# Side-chain substitutions in a nanobody against a YciI family protein

Target, a bacterial YciI family protein: MQFMLLIHGDERISNAATPPDATVMSPAYTAYNAALVKSGAMIAGSRLRPTSDATSVRIRNGRTEVLNGPYAETKEQFGGYYLIEAPDLDAAMDWATKCPATQTGTIEVRPVVAN

Starting nanobody (VHH): QVQLVESGGGLVQAGGSLRLSCAASGNILRINIMGWYRQTPGSQRELVATIDADDLDSAGNTNYVDSVKGRFTISGDNAKNTVYLQMSSLKPEDTAVYYCNLLGLSKYDPFWGFYWGQGTQVTVSS

Predicted complex (target, then binder):
């Protein structure tokens, strides 16, 4: 089964700790990503750029509407993700608990619709 | 962008050997792990082997799934940003699409760089 680990956090805290343009991966994330790869659970993952780089689009009454910046003002911003293979939700939650992001933010675990 | 290209797959009789190659290209700042996975139709992708290396020329730490220990060897070549999987004593159960992966840093993803190749078919006939 596939699960999304959706990383939410205060990007001011996250960007201060690990700037988006850093060329060195943090030791905690290096170890976590290595564990995912070595277990065979890692499918994909990436950090997102800051919400100031976001653009949103929708169509209403045939009109294209574009919003620069984040779609919603939130206390914690969506800042990154993992897509993992796990046998069940308990295994996916175990990976989420180990993620360094739980120390400064929240991981939302969401099953992916099966094909 | 980072690209991984696998080669060396094909049809082989049981007991035979194949050598897979995976060449990485693009703006790669650092390689942390490279590895091989495999997948049969209707199954999830399975880890085969990894090599831990900041430098693929070194004898970095290797890791293998139990079913391939003693038969498969992963190695690297830093000058070519390439990883190899030497497969020996092949069995029909080894039939799968083999995928290369890379965990590292690139110019376009300097924090969480995880990439897959397109896969190469290995078929072992009885």
């Amino acid at each position: 089964m596939q699960f999304m680990l959706l990383i939410h956090g205060d990007e001011r805290i996250s960007n201060a700790a690990t700037p988006p343009d850093a060329t060195v991966m943090s030791p905690a994330y290096t170890a976590y990503n290595a564990a995912l790869v070595k277990s065979g659970a890692m499918i994909a993952g990436s950090r997102l750029r800051p919400t100031s780089d976001a653009t949103s689009v929708r169509i209403r009454n045939g009109r294209t509407e574009v919003l620069n910046g984040p779609y919603a003002e939130t206390k914690e911003q969506f800042g990154g993700y993992y897509l993992i293979e796990a046998p069940d939700l308990d295994a996916a939650m175990d990976w989420a608990t180990k993620c360094p992001a739980t120390q400064t933010g929240t991981i939302e675990v969401r099953p992916v619709v099966a094909n | 962008q980072v690209q991984l290209v696998e080669s060396g797959g094909g049809l082989v009789q049981a007991g035979g050997s194949l050598r897979l190659s995976c060449a990485a290209s693009g703006n790669i700042l650092r390689i942390n792990i490279m590895g091989w996975y495999r997948q049969t139709p209707g199954s999830q992708r399975e880890l085969v082997a990894t090599i831990d290396a900041d430098d693929l020329d070194s004898a970095g730490n290797t890791n293998y799934v139990d079913s391939v220990k003693g038969r498969f060897t992963i190695s690297g070549d830093n000058a070519k940003n390439t990883v190899y999987l030497q497969m020996s004593s092949l069995k029909p159960e080894d039939t799968a699409v083999y995928y290369c992966n890379l965990l590292g840093l690139s110019k376009y993803d300097p924090f969480w760089g995880f990439y897959w190749g397109q896969g190469t078919q290995v078929t072992v006939s009885s």

The site combined a target helix (N33, A34, V37, K38), strands (I43, R47, Y82) and loops (T23, M25, M42). The nanobody met it with all three CDRs and some framework residues. Numbering is sequential along each chain, with no antibody scheme, and all substitutions are in the binder. Every structure and binding effect here was computed, and none was measured.

## Design 1: position 33

I to V at position 33 appeared to leave predicted binding about the same. In CDR1, I33 had rested against the target's A34, V37 and K38. The shorter valine kept the first two, suggesting that the nonpolar contact with K38 was dispensable. The starting design stayed in place.

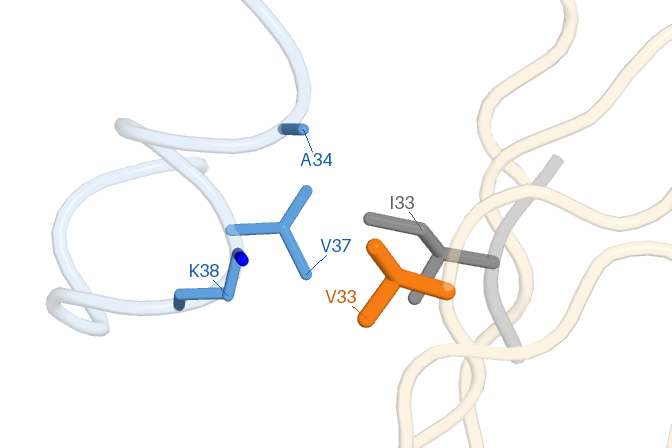
I to V at position 33 beside target A34, V37 and K38, with the old side chain gray, the new one orange and target residues blue. Dashes in these pictures mark polar contacts in a single prediction; the text counts only contacts that most of the models share.

## Design 2: positions 105 and 114

With L to D at position 105 and F to N at position 114, the variant was a worse predicted binder than the starting design. These CDR3 residues had covered target M25 and the V37, M42 and I43 patch, respectively. The variant could not be placed reliably and was dropped. Polar groups probably suited those greasy surfaces poorly, though either substitution could have been responsible.

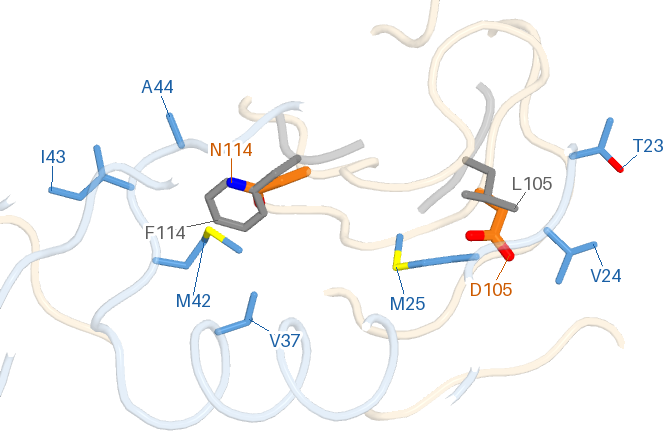
L to D at 105 and F to N at 114, with target M25, V37, M42 and I43.

## Design 3: positions 103 and 112

Predicted affinity after L to I at position 103 and W to M at position 112 stood far below that of the starting design. In CDR3, L103 had lain against target N33 and V37, while W112 spanned a broad area including Y29, R47 and Y82. No dependable pose emerged. Losing the large ring was a plausible cause, but so was the altered branching at 103, and neither was kept.

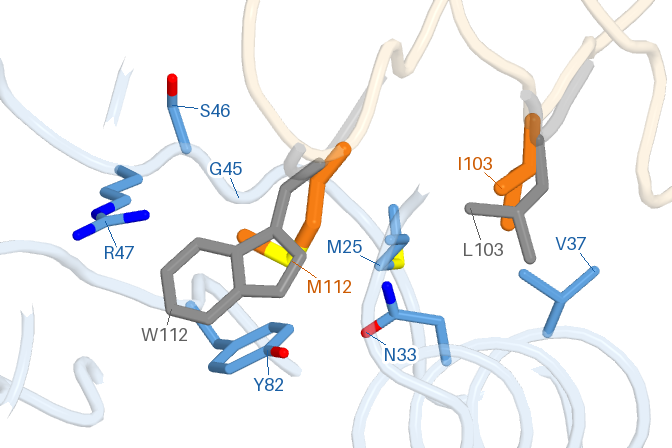
L to I at 103 and W to M at 112, with target N33, V37, R47 and Y82.

## Design 4: positions 101 and 103

Given N to Y at position 101 and L to F at position 103, the model expected essentially unaltered binding. N101 had only grazed target V37, whereas tyrosine settled against it. F103 retained target N33 and V37 and reached M25. Nearby, binder F114 traded I43 for N33 and G45. There seemed to be room for both rings but no net benefit, so they were not carried forward.

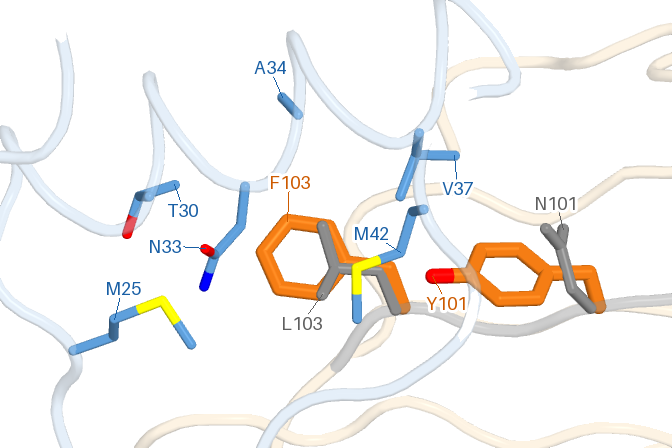
N to Y at 101 and L to F at 103, with target M25, N33 and V37.

## Design 5: positions 105 and 109

With L to Y at position 105 and D to T at position 109, the nanobody was predicted to bind more tightly. Leucine had contacted target M25, while tyrosine lay along T23, V24 and M25 and hydrogen-bonded to the M25 backbone. A ring with a polar tip can suit a loop offering both nonpolar surface and exposed backbone. Position 109 made no consistent contact before or after, but removing its charge may also have mattered. This became the best design so far.

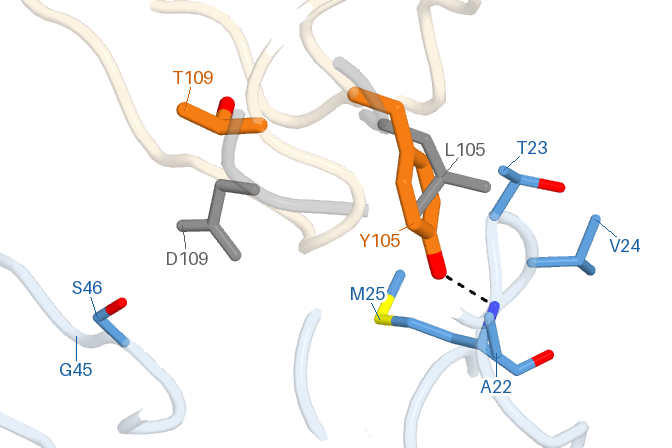
L to Y at 105 and D to T at 109, with target T23, V24 and M25.

## Design 6: positions 33 and 111

I to W at position 33 with F to E at position 111 appeared to impair predicted binding severely. I33 had sat against target A34 and V37, and CDR3's F111 against P20 and R47. The new pose was uncertain. Tryptophan may have crowded the helix, or glutamate may have been a poor replacement for the ring, even near an arginine. Both were discarded.

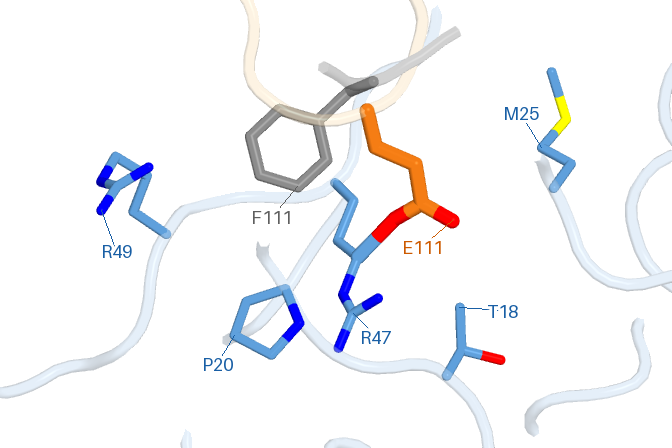
F to E at 111, with target P20 and R47.

## Design 7: position 33

Tried on this newer background, I to V at position 33 gave about as good a predicted binder as the best design so far. Valine preserved the contacts with target A34 and V37, although binder Y105 lost touch with V24. Either small branched hydrophobe seemed adequate here, and isoleucine stayed.

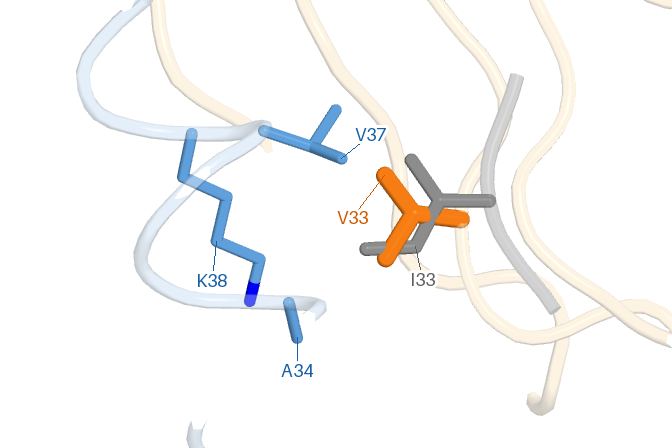
I to V at 33, with target A34, V37 and K38.

## Design 8: positions 29 and 52

Computed affinity after L to H at position 29 and D to Y at position 52 fell far below that of the best design so far. CDR1's L29 had only skimmed target T23, but CDR2's D52 had formed a salt bridge with K38. The variant had no trustworthy pose and was set aside. Losing the charge pair was the likelier explanation, although the two effects were not separated.

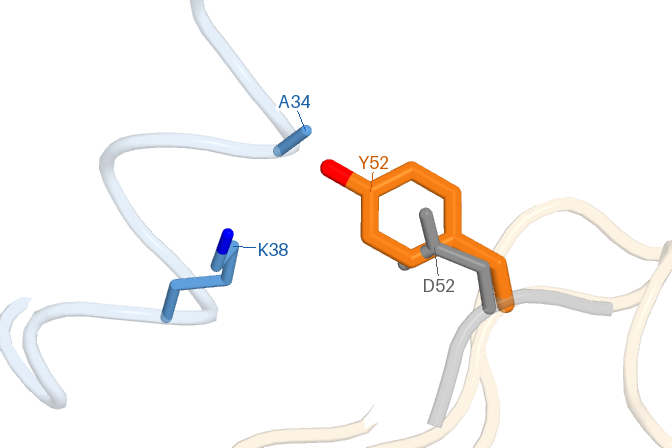
D to Y at 52, with target A34 and K38.

## Design 9: position 52

Given D to R at position 52, the model expected greatly diminished binding. The salt-bridge partner of target K38 became a bulky positive residue, and the complex could no longer be modelled with confidence. Arginine and tyrosine both lack the negative charge, so the two results pointed to a need for an acid here. D52 was retained.

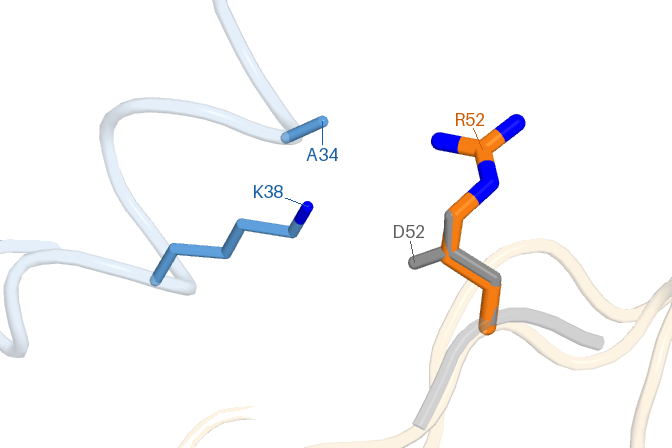
D to R at 52, with target A34 and K38.

## Design 10: position 114

With F to E at position 114, the nanobody was predicted to bind far more loosely. Phenylalanine had covered target V37, M42 and I43, and glutamate yielded no convincing pose. Burying a carboxylate against nonpolar side chains is costly. Along with the earlier asparagine variant, this suggested that the patch needed a hydrophobic partner, and F114 stayed.

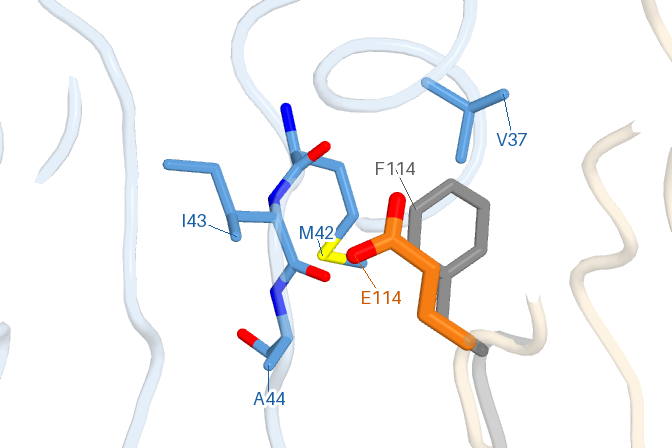
F to E at 114, laid onto the earlier design's pose, with target V37, M42 and I43.

## Design 11: positions 50 and 105

T to E at position 50 with Y to F at position 105 appeared to weaken predicted binding sharply. CDR2's T50 had sat at the edge of target V37 and K38, while Y105 had its hydrogen bond to the M25 backbone. The binding mode became unclear. The missing hydroxyl could explain that, as could a longer, charged side chain near V37. Neither substitution was kept.

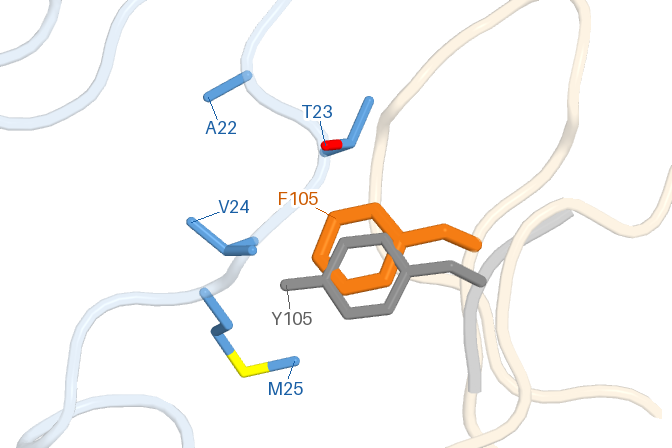
Y to F at 105, with target T23, V24 and M25.

## Design 12: positions 32 and 105

The variant with N to G at position 32 and Y to R at position 105 was a far worse predicted binder than the best design so far. N32 had brushed target T30, and Y105 had lined the T23 to M25 loop. No reliable placement was found. Glycine may have loosened CDR1, or arginine may have fitted the loop poorly, and the pair was dropped.

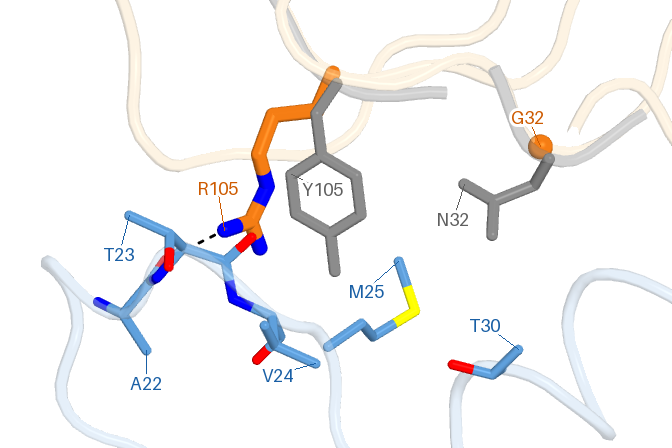
N to G at 32 and Y to R at 105, with target T23, V24, M25 and T30.

## Design 13: positions 33 and 111

Predicted affinity after I to T at position 33 and F to I at position 111 stood far below that of the best design so far. Threonine brought a hydroxyl to the position facing target A34 and V37, while isoleucine removed the ring that had met P20 and R47. With no firm pose, the blame could not be divided, and both were left behind.

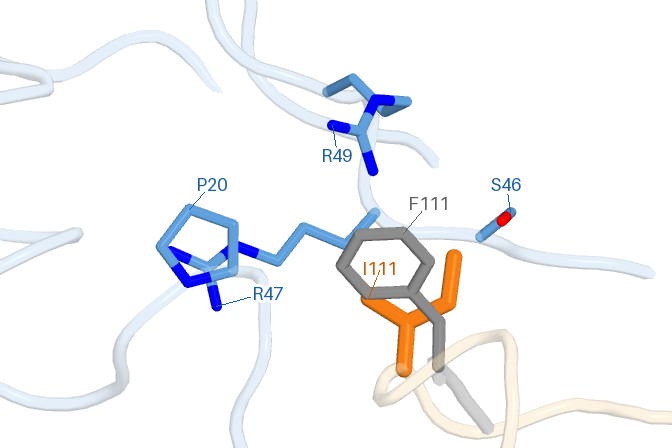
F to I at 111, with target P20 and R47.

## Design 14: position 32

Given N to L at position 32, the model expected improved binding. Where asparagine had made only glancing contact with target T30, leucine nestled against it, plausibly using the threonine's methyl group. CDR3 contacts changed too: binder P110 gained a backbone hydrogen bond with target V24, while Y105 lost its bond to M25. The benefit may therefore have been partly indirect. This became the best design so far.

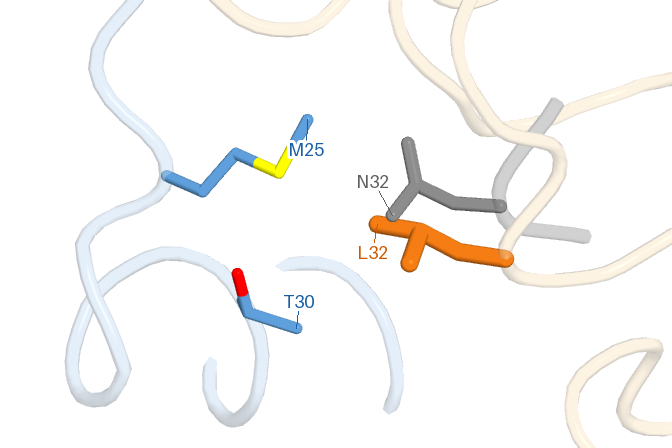
N to L at 32, with target M25 and T30.

## Design 15: position 112

With W to V at position 112, the nanobody was predicted to bind far more weakly. Tryptophan had bridged target N33, M42, G45 and Y82, whereas valine scarcely reached N33. The bond between binder P110 and target V24 also disappeared. As with the methionine variant, a smaller hydrophobe apparently could not fill this space, so W112 stayed.

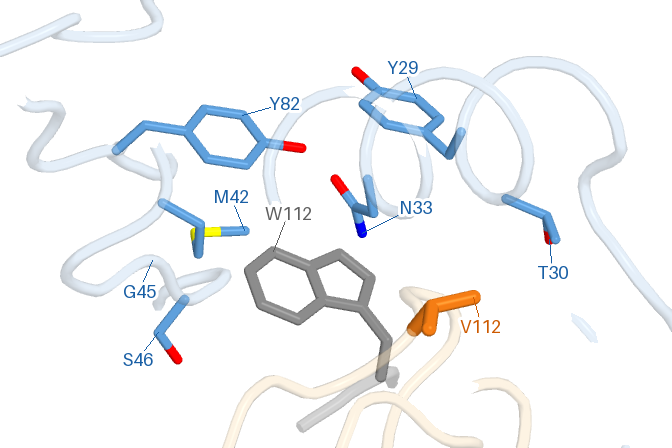
W to V at 112, with target N33, M42, G45 and Y82.

## Design 16: positions 33 and 104

I to V at position 33 with G to Q at position 104 appeared to improve predicted binding. Valine held target A34 and V37 but gave up K38, which binder T50 now contacted. Position 104 in CDR3 had no lasting target contact either way, so direct contacts did not explain the gain. Valine alone had been neutral on earlier backgrounds, which hinted at an effect of glutamine on loop shape, but glutamine was never tried alone. Both were kept.

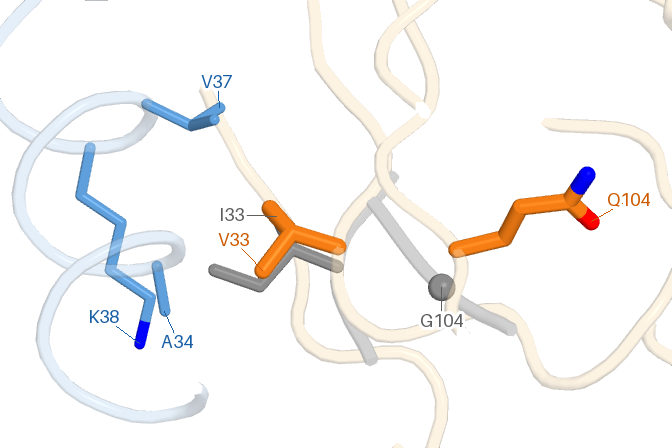
I to V at 33 and G to Q at 104, with target A34, V37 and K38.

## What this target wants from a binder

Design 16 was the best overall: QVQLVESGGGLVQAGGSLRLSCAASGNILRILVMGWYRQTPGSQRELVATIDADDLDSAGNTNYVDSVKGRFTISGDNAKNTVYLQMSSLKPEDTAVYYCNLLQYSKYTPFWGFYWGQGTQVTVSS

It carried L32, V33, Q104, Y105 and T109. Its predicted binding was far better than at the start, with moderate confidence in the modelled interface.

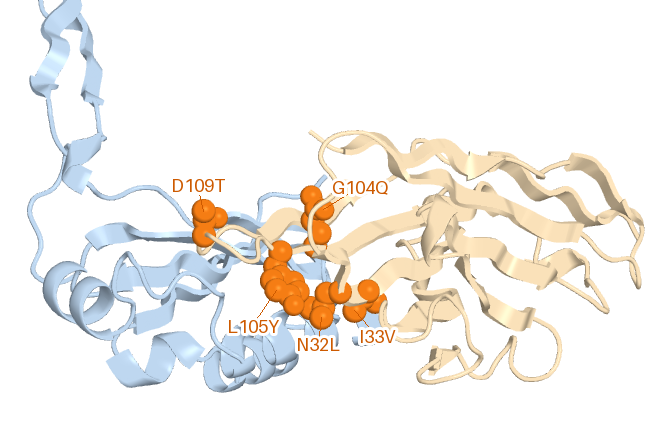
The final complex, with the target pale blue, the binder pale orange and side chains that differ from the start as orange spheres.

The predictions favored three anchors on the binder: tryptophan at 112 spanning target N33, M42, G45 and Y82, phenylalanine at 114 over V37, M42 and I43, and aspartate at 52 paired with K38. Along the target helix, they favored leucine at 32 against T30 and valine or isoleucine at 33 against A34 and V37, with L103 also covering V37. Framework Y37, N63 and W116 supplied hydrogen bonds to the target backbone but were never varied.

Y105 and F111 looked worth keeping, with less certainty, since they were only changed alongside other positions and neither was among the final model's main contacts. The clearest things to avoid, by these predictions, were shrinking 112, putting an acid at 114 and reversing the charge at 52.